The starting design was a 118-residue nanobody against the iron-regulated protein frpC from Celeribacter marinus, or possibly one domain of it.

Target sequence: MAIFLVWELSDLTQVGSGFSVNTGATPELVHVVDEDAFLENTDSTQTLETAQTLNGSSYATNSAVFVEDSYVMRPAGGPTDGSQDFTIFLLHVGGDWVGAASTAPLVEGASYTYVGSANTNPSVAYADLHVCFQAGT

Starting nanobody: EVQLVESGGGLVQPGGSLRLSCTASGMTDNILDTGWYRQAPGNQRELAATIIDDDPTFYADSVKGRFTISRDKNTVYLQMNSLKPEDTAVYYCHLLLFLGGGRLKRYWGQGTQVTVSS

Modelled complex:
């Protein structure tokens, strides 16, 4: 139904009040079935369309998927006028934190700083999440 | 291991003030955010305020202008002024932490009761 990229937690390293994307990081394409067009916290109808391995663990078809926290991020050293700011969403699958979905692509080796509030009840349209259909990219 | 110790709750009359404290011990170098939630009886736990580093990043509309979050190293404070009966709740501090190795964890305090009653 919906697909989007997730940067797995094992591919991210915290740096100060932010994180960097590890060299060699490859985001995973996550397949979600949902009743509506929004990825939300607590919507039990959001499930994996197929079995997937995420963040080193295997999750079965229909494992619950939701986002719990969101953060506004800025590229390190980026403009303070917010023109390059974007949002990440911390993803749960099967009760585990697995990674971050994002409204912009994260760049391998780049660093990003938290500049906005944590939202513990986020909602984001799947259409706003970054997606790439090419395997291994 | 990370431990959170909360203090400062109590009983206060409407219009009064309280200052909550939450001190984190253990590994605190990797905090993503910290802040205060509250839960009134029969309600869901709600976010009251958050802070990243020493920059307040969120206040609930119901507390804006009355509550101030601040941080001094490993201690987070919530200054609550002009308290109202609807502020009565158990207040929980929390940390969200990167643990490394692909792991992320949320820690909660045990909660401190705030009661606003005439």

All structures and binding effects described here were computed, and none was measured. Residues are numbered sequentially along each chain, without an antibody numbering scheme.

The nanobody engaged the target with all three CDRs. CDR1 lay against the target's strand residues Gln14, Tyr71 and Tyr114, while CDR2 met Ser17 and the stretch from Tyr114 to Ser117. CDR3 reached Leu9, Gln14, Asn55, Asp69 and Trp97, and the binder's framework Tyr37 rested on target Thr120. Each round mutated the reference, meaning the best design so far, and was compared with it.

## Round 1: Arg106 to Gln

The binder's Arg106, in CDR3, formed a salt bridge with target Asp69. Changing it to Gln gave a predicted loss in binding, and no reliable pose emerged. Gln can hydrogen bond but has no charge, so it probably served this acidic site less well.

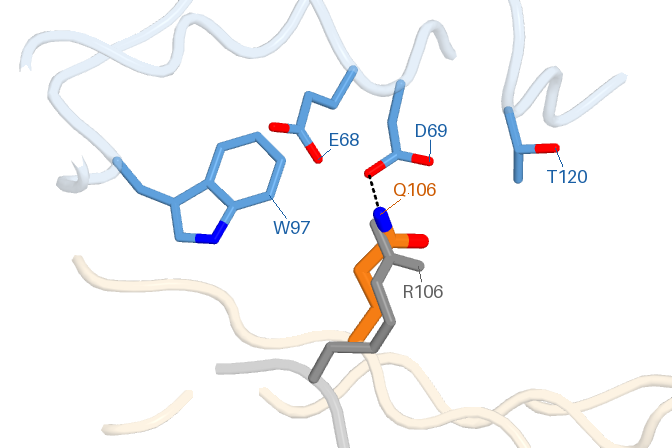
Arg106 to Gln near target Glu68, Asp69, Trp97 and Thr120, with the old side chain gray, the new one orange and target residues blue. Throughout, dashed lines are the polar contacts of just the one model drawn; the discussion ignores those that don't recur across predictions.

## Round 2: Asp33 to Tyr, Phe98 to Val

In CDR1, Asp33 hydrogen bonded to target Tyr71 and packed against it. In CDR3, Phe98 lay on target Leu9 and Gln14. Replacing them with Tyr and Val was predicted to destabilize the complex severely, and the binder could not be placed with confidence. Tyr might have crowded one site or Val underfilled the other, but their effects could not be separated.

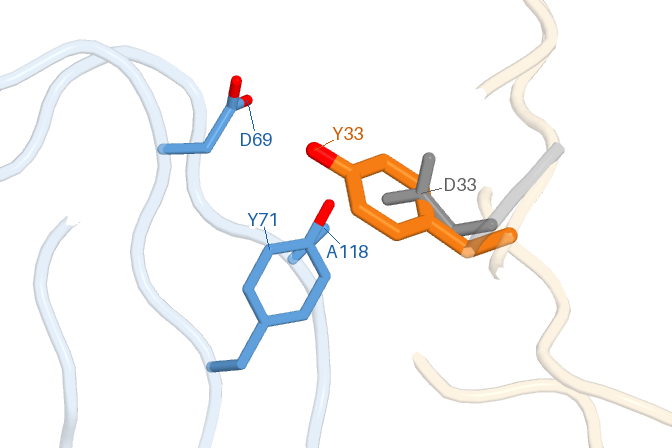
Asp33 to Tyr near target Asp69, Tyr71 and Ala118, with the variant laid onto the earlier pose.

## Round 3: Phe98 to Tyr

Swapping Phe98 for Tyr added just a hydroxyl to the ring that touched target Leu9 and Gln14. The result was a large predicted loss, with no dependable pose. Burying a hydroxyl without a hydrogen-bond partner is costly, and that may have happened at the ring's tip.

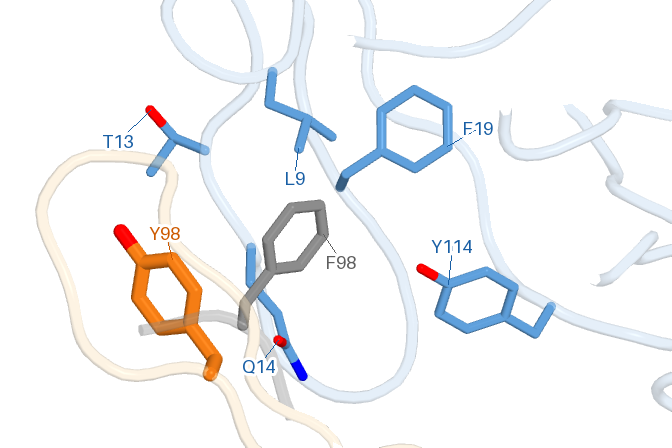
Phe98 to Tyr near target Leu9, Gln14 and Phe19, with the variant laid onto the earlier pose.

## Round 4: Phe98 to Trp

The same Phe98, against target Leu9 and Gln14, next became Trp. This brought a predicted gain, and the variant became the reference. Trp98 kept both contacts and added target Leu12, while binder Leu96 picked up target Trp97 and binder Leu104 picked up Leu90. The broader ring probably covered more nonpolar surface without putting a hydroxyl there.

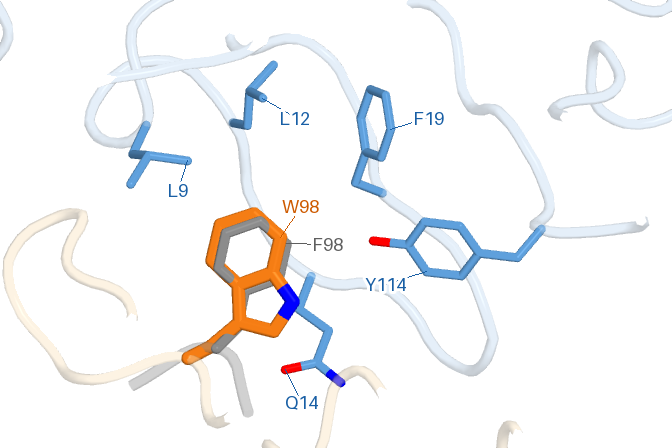
Phe98 to Trp near target Leu9, Leu12, Gln14 and Phe19.

## Round 5: Leu96 to Met

Leu96 in CDR3, now touching target Trp97, was changed to Met. The mutation was predicted to destabilize the complex and was dropped. The pose was too uncertain to show why one hydrophobic side chain fared worse than the other.

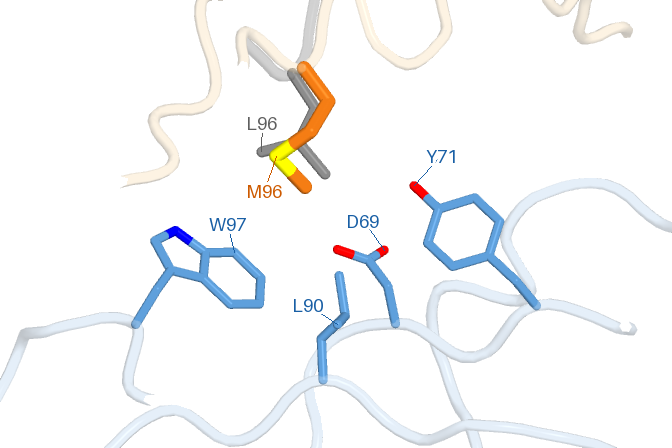
Leu96 to Met near target Asp69, Tyr71, Leu90 and Trp97.

## Round 6: Asp53 to Gly, Pro56 to Val

Both mutations fell in CDR2, where Asp53 lay against target Ser17 and Pro56 had no consistent contact. Together they were predicted to stabilize the complex, and both joined Trp98 in the reference.

Val56 packed on the target's strand residues Tyr114 and Val115, while Gly53 only grazed Ser17 and Tyr114. Binder Asp54 gained a backbone hydrogen bond to Ser17, although binder Leu104 lost target Leu90. Adding Gly and removing Pro both free the backbone, so the loop may have settled closer to the target. Neither mutation was tested alone.

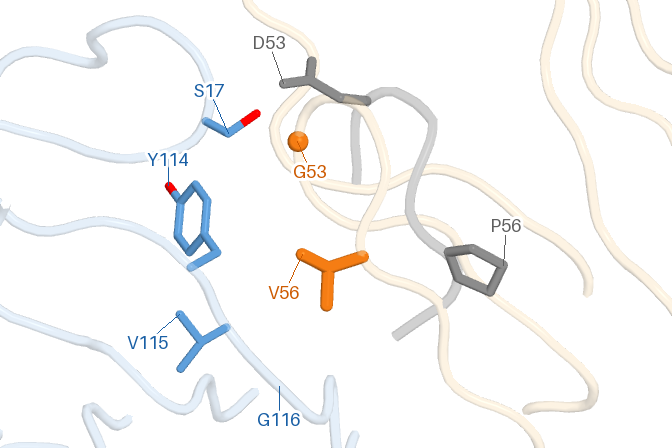
Asp53 to Gly and Pro56 to Val near target Ser17, Tyr114 and Val115, with the old binder laid onto the new pose.

## Round 7: Leu32 to Tyr

Leu32 in CDR1 sat against two target rings, Tyr71 and Tyr114. Putting Tyr there caused a large predicted loss. The new residue still packed on both rings and even hydrogen bonded to Tyr114, so the contacts did not explain the outcome. A bigger, stiffer side chain may simply have fitted poorly.

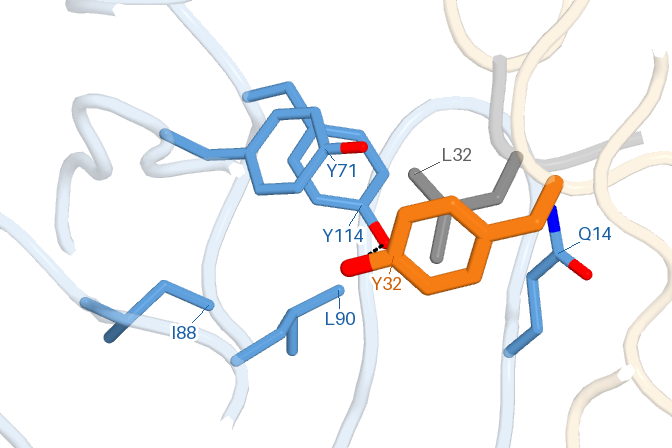
Leu32 to Tyr near target Gln14, Tyr71, Leu90 and Tyr114.

## Round 8: Leu104 to Ala

Leu104 in CDR3 spanned target Leu9, in a helix, and Trp97, in a strand. Trimming it to Ala was predicted to destabilize the complex greatly. Ala kept only Trp97, and in CDR2 Asp54 lost its bond to target Ser17 and Val56 lost target Val115. A methyl group was probably too short to cover the hydrophobic patch.

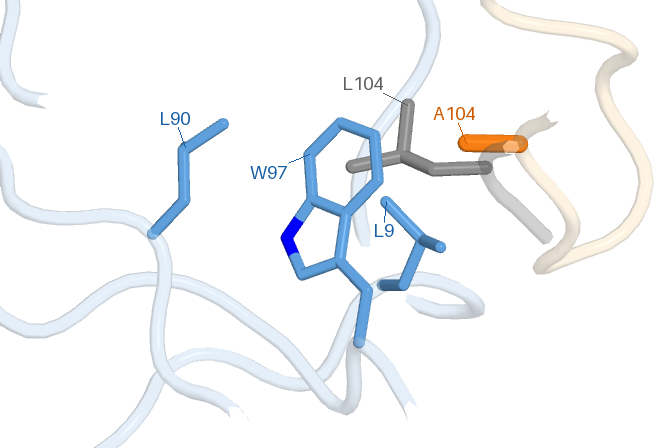
Leu104 to Ala near target Leu9, Leu90 and Trp97.

## Round 9: Asp33 to Met, Val56 to Tyr

Binder Asp33 hydrogen bonded to target Tyr71 but also sat near the like charge of Asp69, and Val56 rested on target Tyr114 and Val115. With Met and Tyr in their places, the predicted loss was large and no trustworthy pose remained. Any relief of repulsion was perhaps outweighed by the missing hydrogen bond, the bulk at position 56, or both.

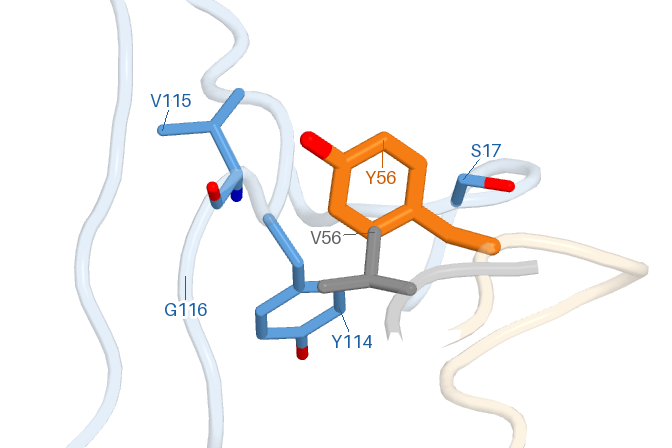
Val56 to Tyr near target Ser17, Tyr114, Val115 and Gly116.

## Round 10: Gly102 to Arg, Leu104 to Tyr

In CDR3, Gly102 made a backbone hydrogen bond to the target's loop residue Asn55, and Leu104 touched Leu9 and Trp97. Enlarging them to Arg and Tyr was predicted to destabilize the complex badly, leaving the pose unresolved. Arg could have disfavored a turn that Gly allowed, or Tyr could have suited the leucine's site poorly.

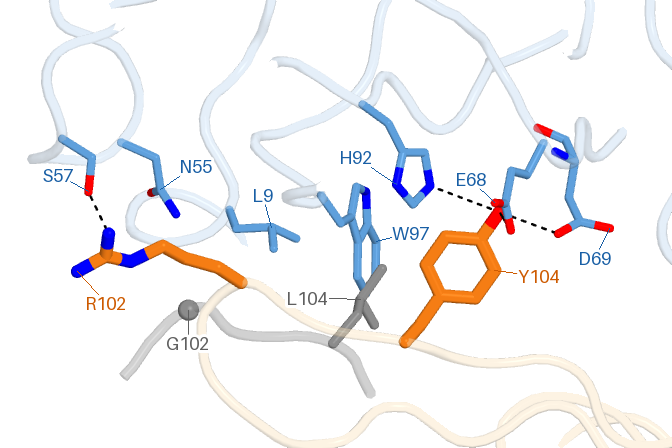
Gly102 to Arg and Leu104 to Tyr near target Leu9, Asn55, Asp69 and Trp97.

## Round 11: Thr34 to Phe

Thr34 in CDR1 had no lasting contact with the target. Its replacement by Phe yielded a predicted gain and was carried forward. Phe34 made no steady contact either, but target Trp97 gained packing from binder Arg106 and lost it from Leu96. The effect was presumably indirect, perhaps through packing inside the nanobody that adjusted its loops.

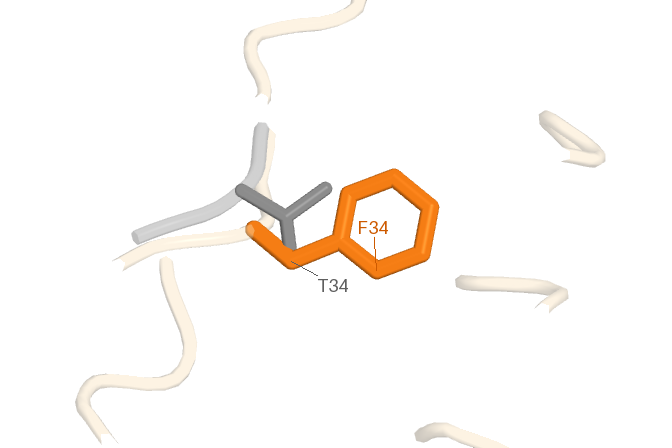
Thr34 to Phe, with no target residue close enough to be drawn.

## Round 12: Ile31 to Phe

Ile31 in CDR1, which hydrogen bonded to target Gln14 through its backbone, was changed to Phe. Predicted binding was essentially unchanged, so the reference kept Ile. The bond survived, and binder Leu96 regained target Trp97. The side chain likely mattered little because the main chain made the contact.

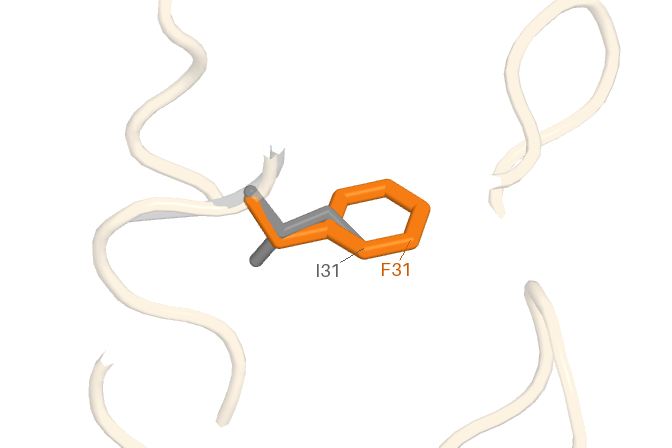
Ile31 to Phe, with no target residue near enough to be shown.

## Round 13: Val56 to Pro, Leu96 to Gln

Val56, on target Tyr114 and Val115, went back to Pro. Leu96, which only brushed target Asp69, Tyr71, Leu90 and Trp97, became Gln. A large predicted loss followed.

Pro56 touched target Ser17 instead, and Gln96 made only faint contacts. Binder Phe58 gained target Val115, but Ile52 lost Gly116, Asp54 lost Gly16, and Asp55 lost a backbone bond to Ser17. This suggested that Pro had reshaped CDR2, though a polar Gln near hydrophobic residues could also have contributed.

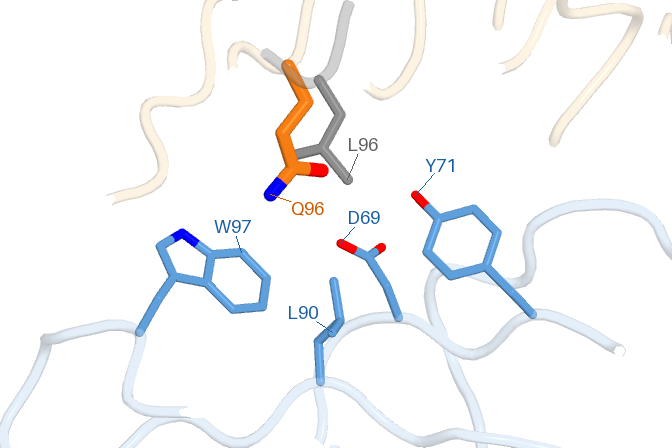
Leu96 to Gln near target Asp69, Tyr71, Leu90 and Trp97.

## Round 14: Leu32 to Thr

Leu32, still against target Tyr71 and Tyr114, was shortened to Thr, which was predicted to destabilize the complex. Thr kept Tyr71 and hydrogen bonded to target Gln14, but no longer packed on Tyr114. Binder Asp55 also lost a backbone bond to target Ser17. As with Tyr, a new hydrogen bond apparently could not replace the nonpolar fit of Leu.

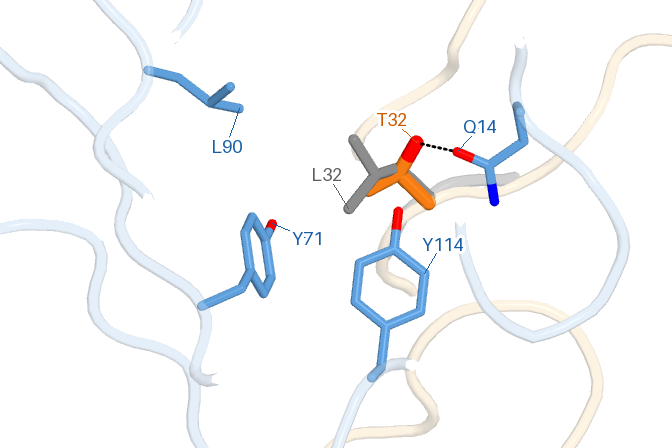
Leu32 to Thr near target Gln14, Tyr71, Leu90 and Tyr114.

## Round 15: Leu96 to Met, Leu104 to Ile

Leu96, lightly touching the target around Trp97, became Met, and Leu104, on target Leu9 and Trp97, became Ile. The pair left predicted binding about level and was not adopted. Ile104 preserved both contacts, as might be expected of a similar aliphatic residue. Met96 packed on target Asp69 and Trp97, while binder Asp33 stopped packing on Tyr71. Met96 had fared worse in round 5, so its effect seemed to depend on the surrounding sequence.

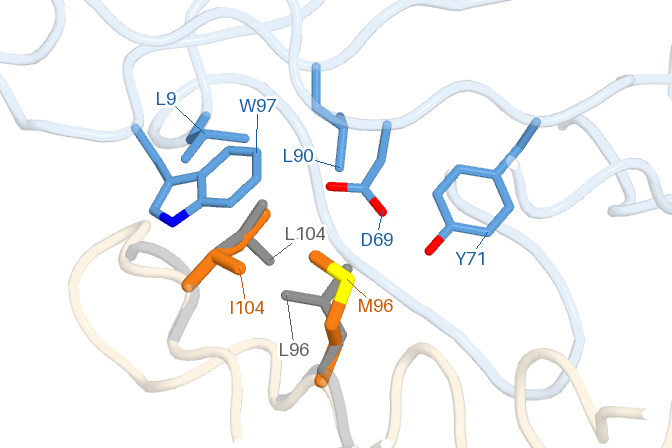
Leu96 to Met and Leu104 to Ile near target Leu9, Asp69, Tyr71, Leu90 and Trp97.

## The final design and what the target wants

The best design came from round 11 and carried Thr34 to Phe, Asp53 to Gly, Pro56 to Val and Phe98 to Trp. It showed a large predicted gain over the start, with a confidently modelled interface.

Final nanobody: EVQLVESGGGLVQPGGSLRLSCTASGMTDNILDFGWYRQAPGNQRELAATIIGDDVTFYADSVKGRFTISRDKNTVYLQMNSLKPEDTAVYYCHLLLWLGGGRLKRYWGQGTQVTVSS

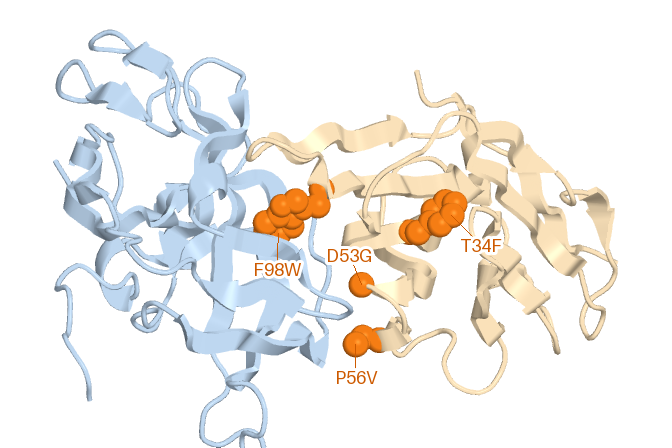
The final complex, with the target pale blue, the binder pale orange and the side chains that differ from the start as orange spheres.

The predictions favor well-sized hydrophobic side chains at the core of this interface. That means Trp98 against target Leu12 and Gln14, Leu32 against Tyr71 and Tyr114, and Leu or possibly Ile at 104 against Leu9 and Trp97. In CDR2 they favor Gly53 paired with Val56, which packs on target Tyr114 and Val115 while the loop hydrogen bonds to Ser17. Phe34 appears to help indirectly.

Among the polar contacts, they favor a positive Arg106 facing target Glu68 and Asp69. Asp33 and Gly102, which bond to target Tyr71 and Asn55, seem worth keeping, although they were only mutated alongside other residues. Position 31 works through its backbone and tolerates Ile or Phe.

The predictions argue against Tyr at 32 or 98, shrinking 32 or 104, and removing the charge at 106. On this target, an extra hydrogen bond is not expected to make up for a poorer hydrophobic fit.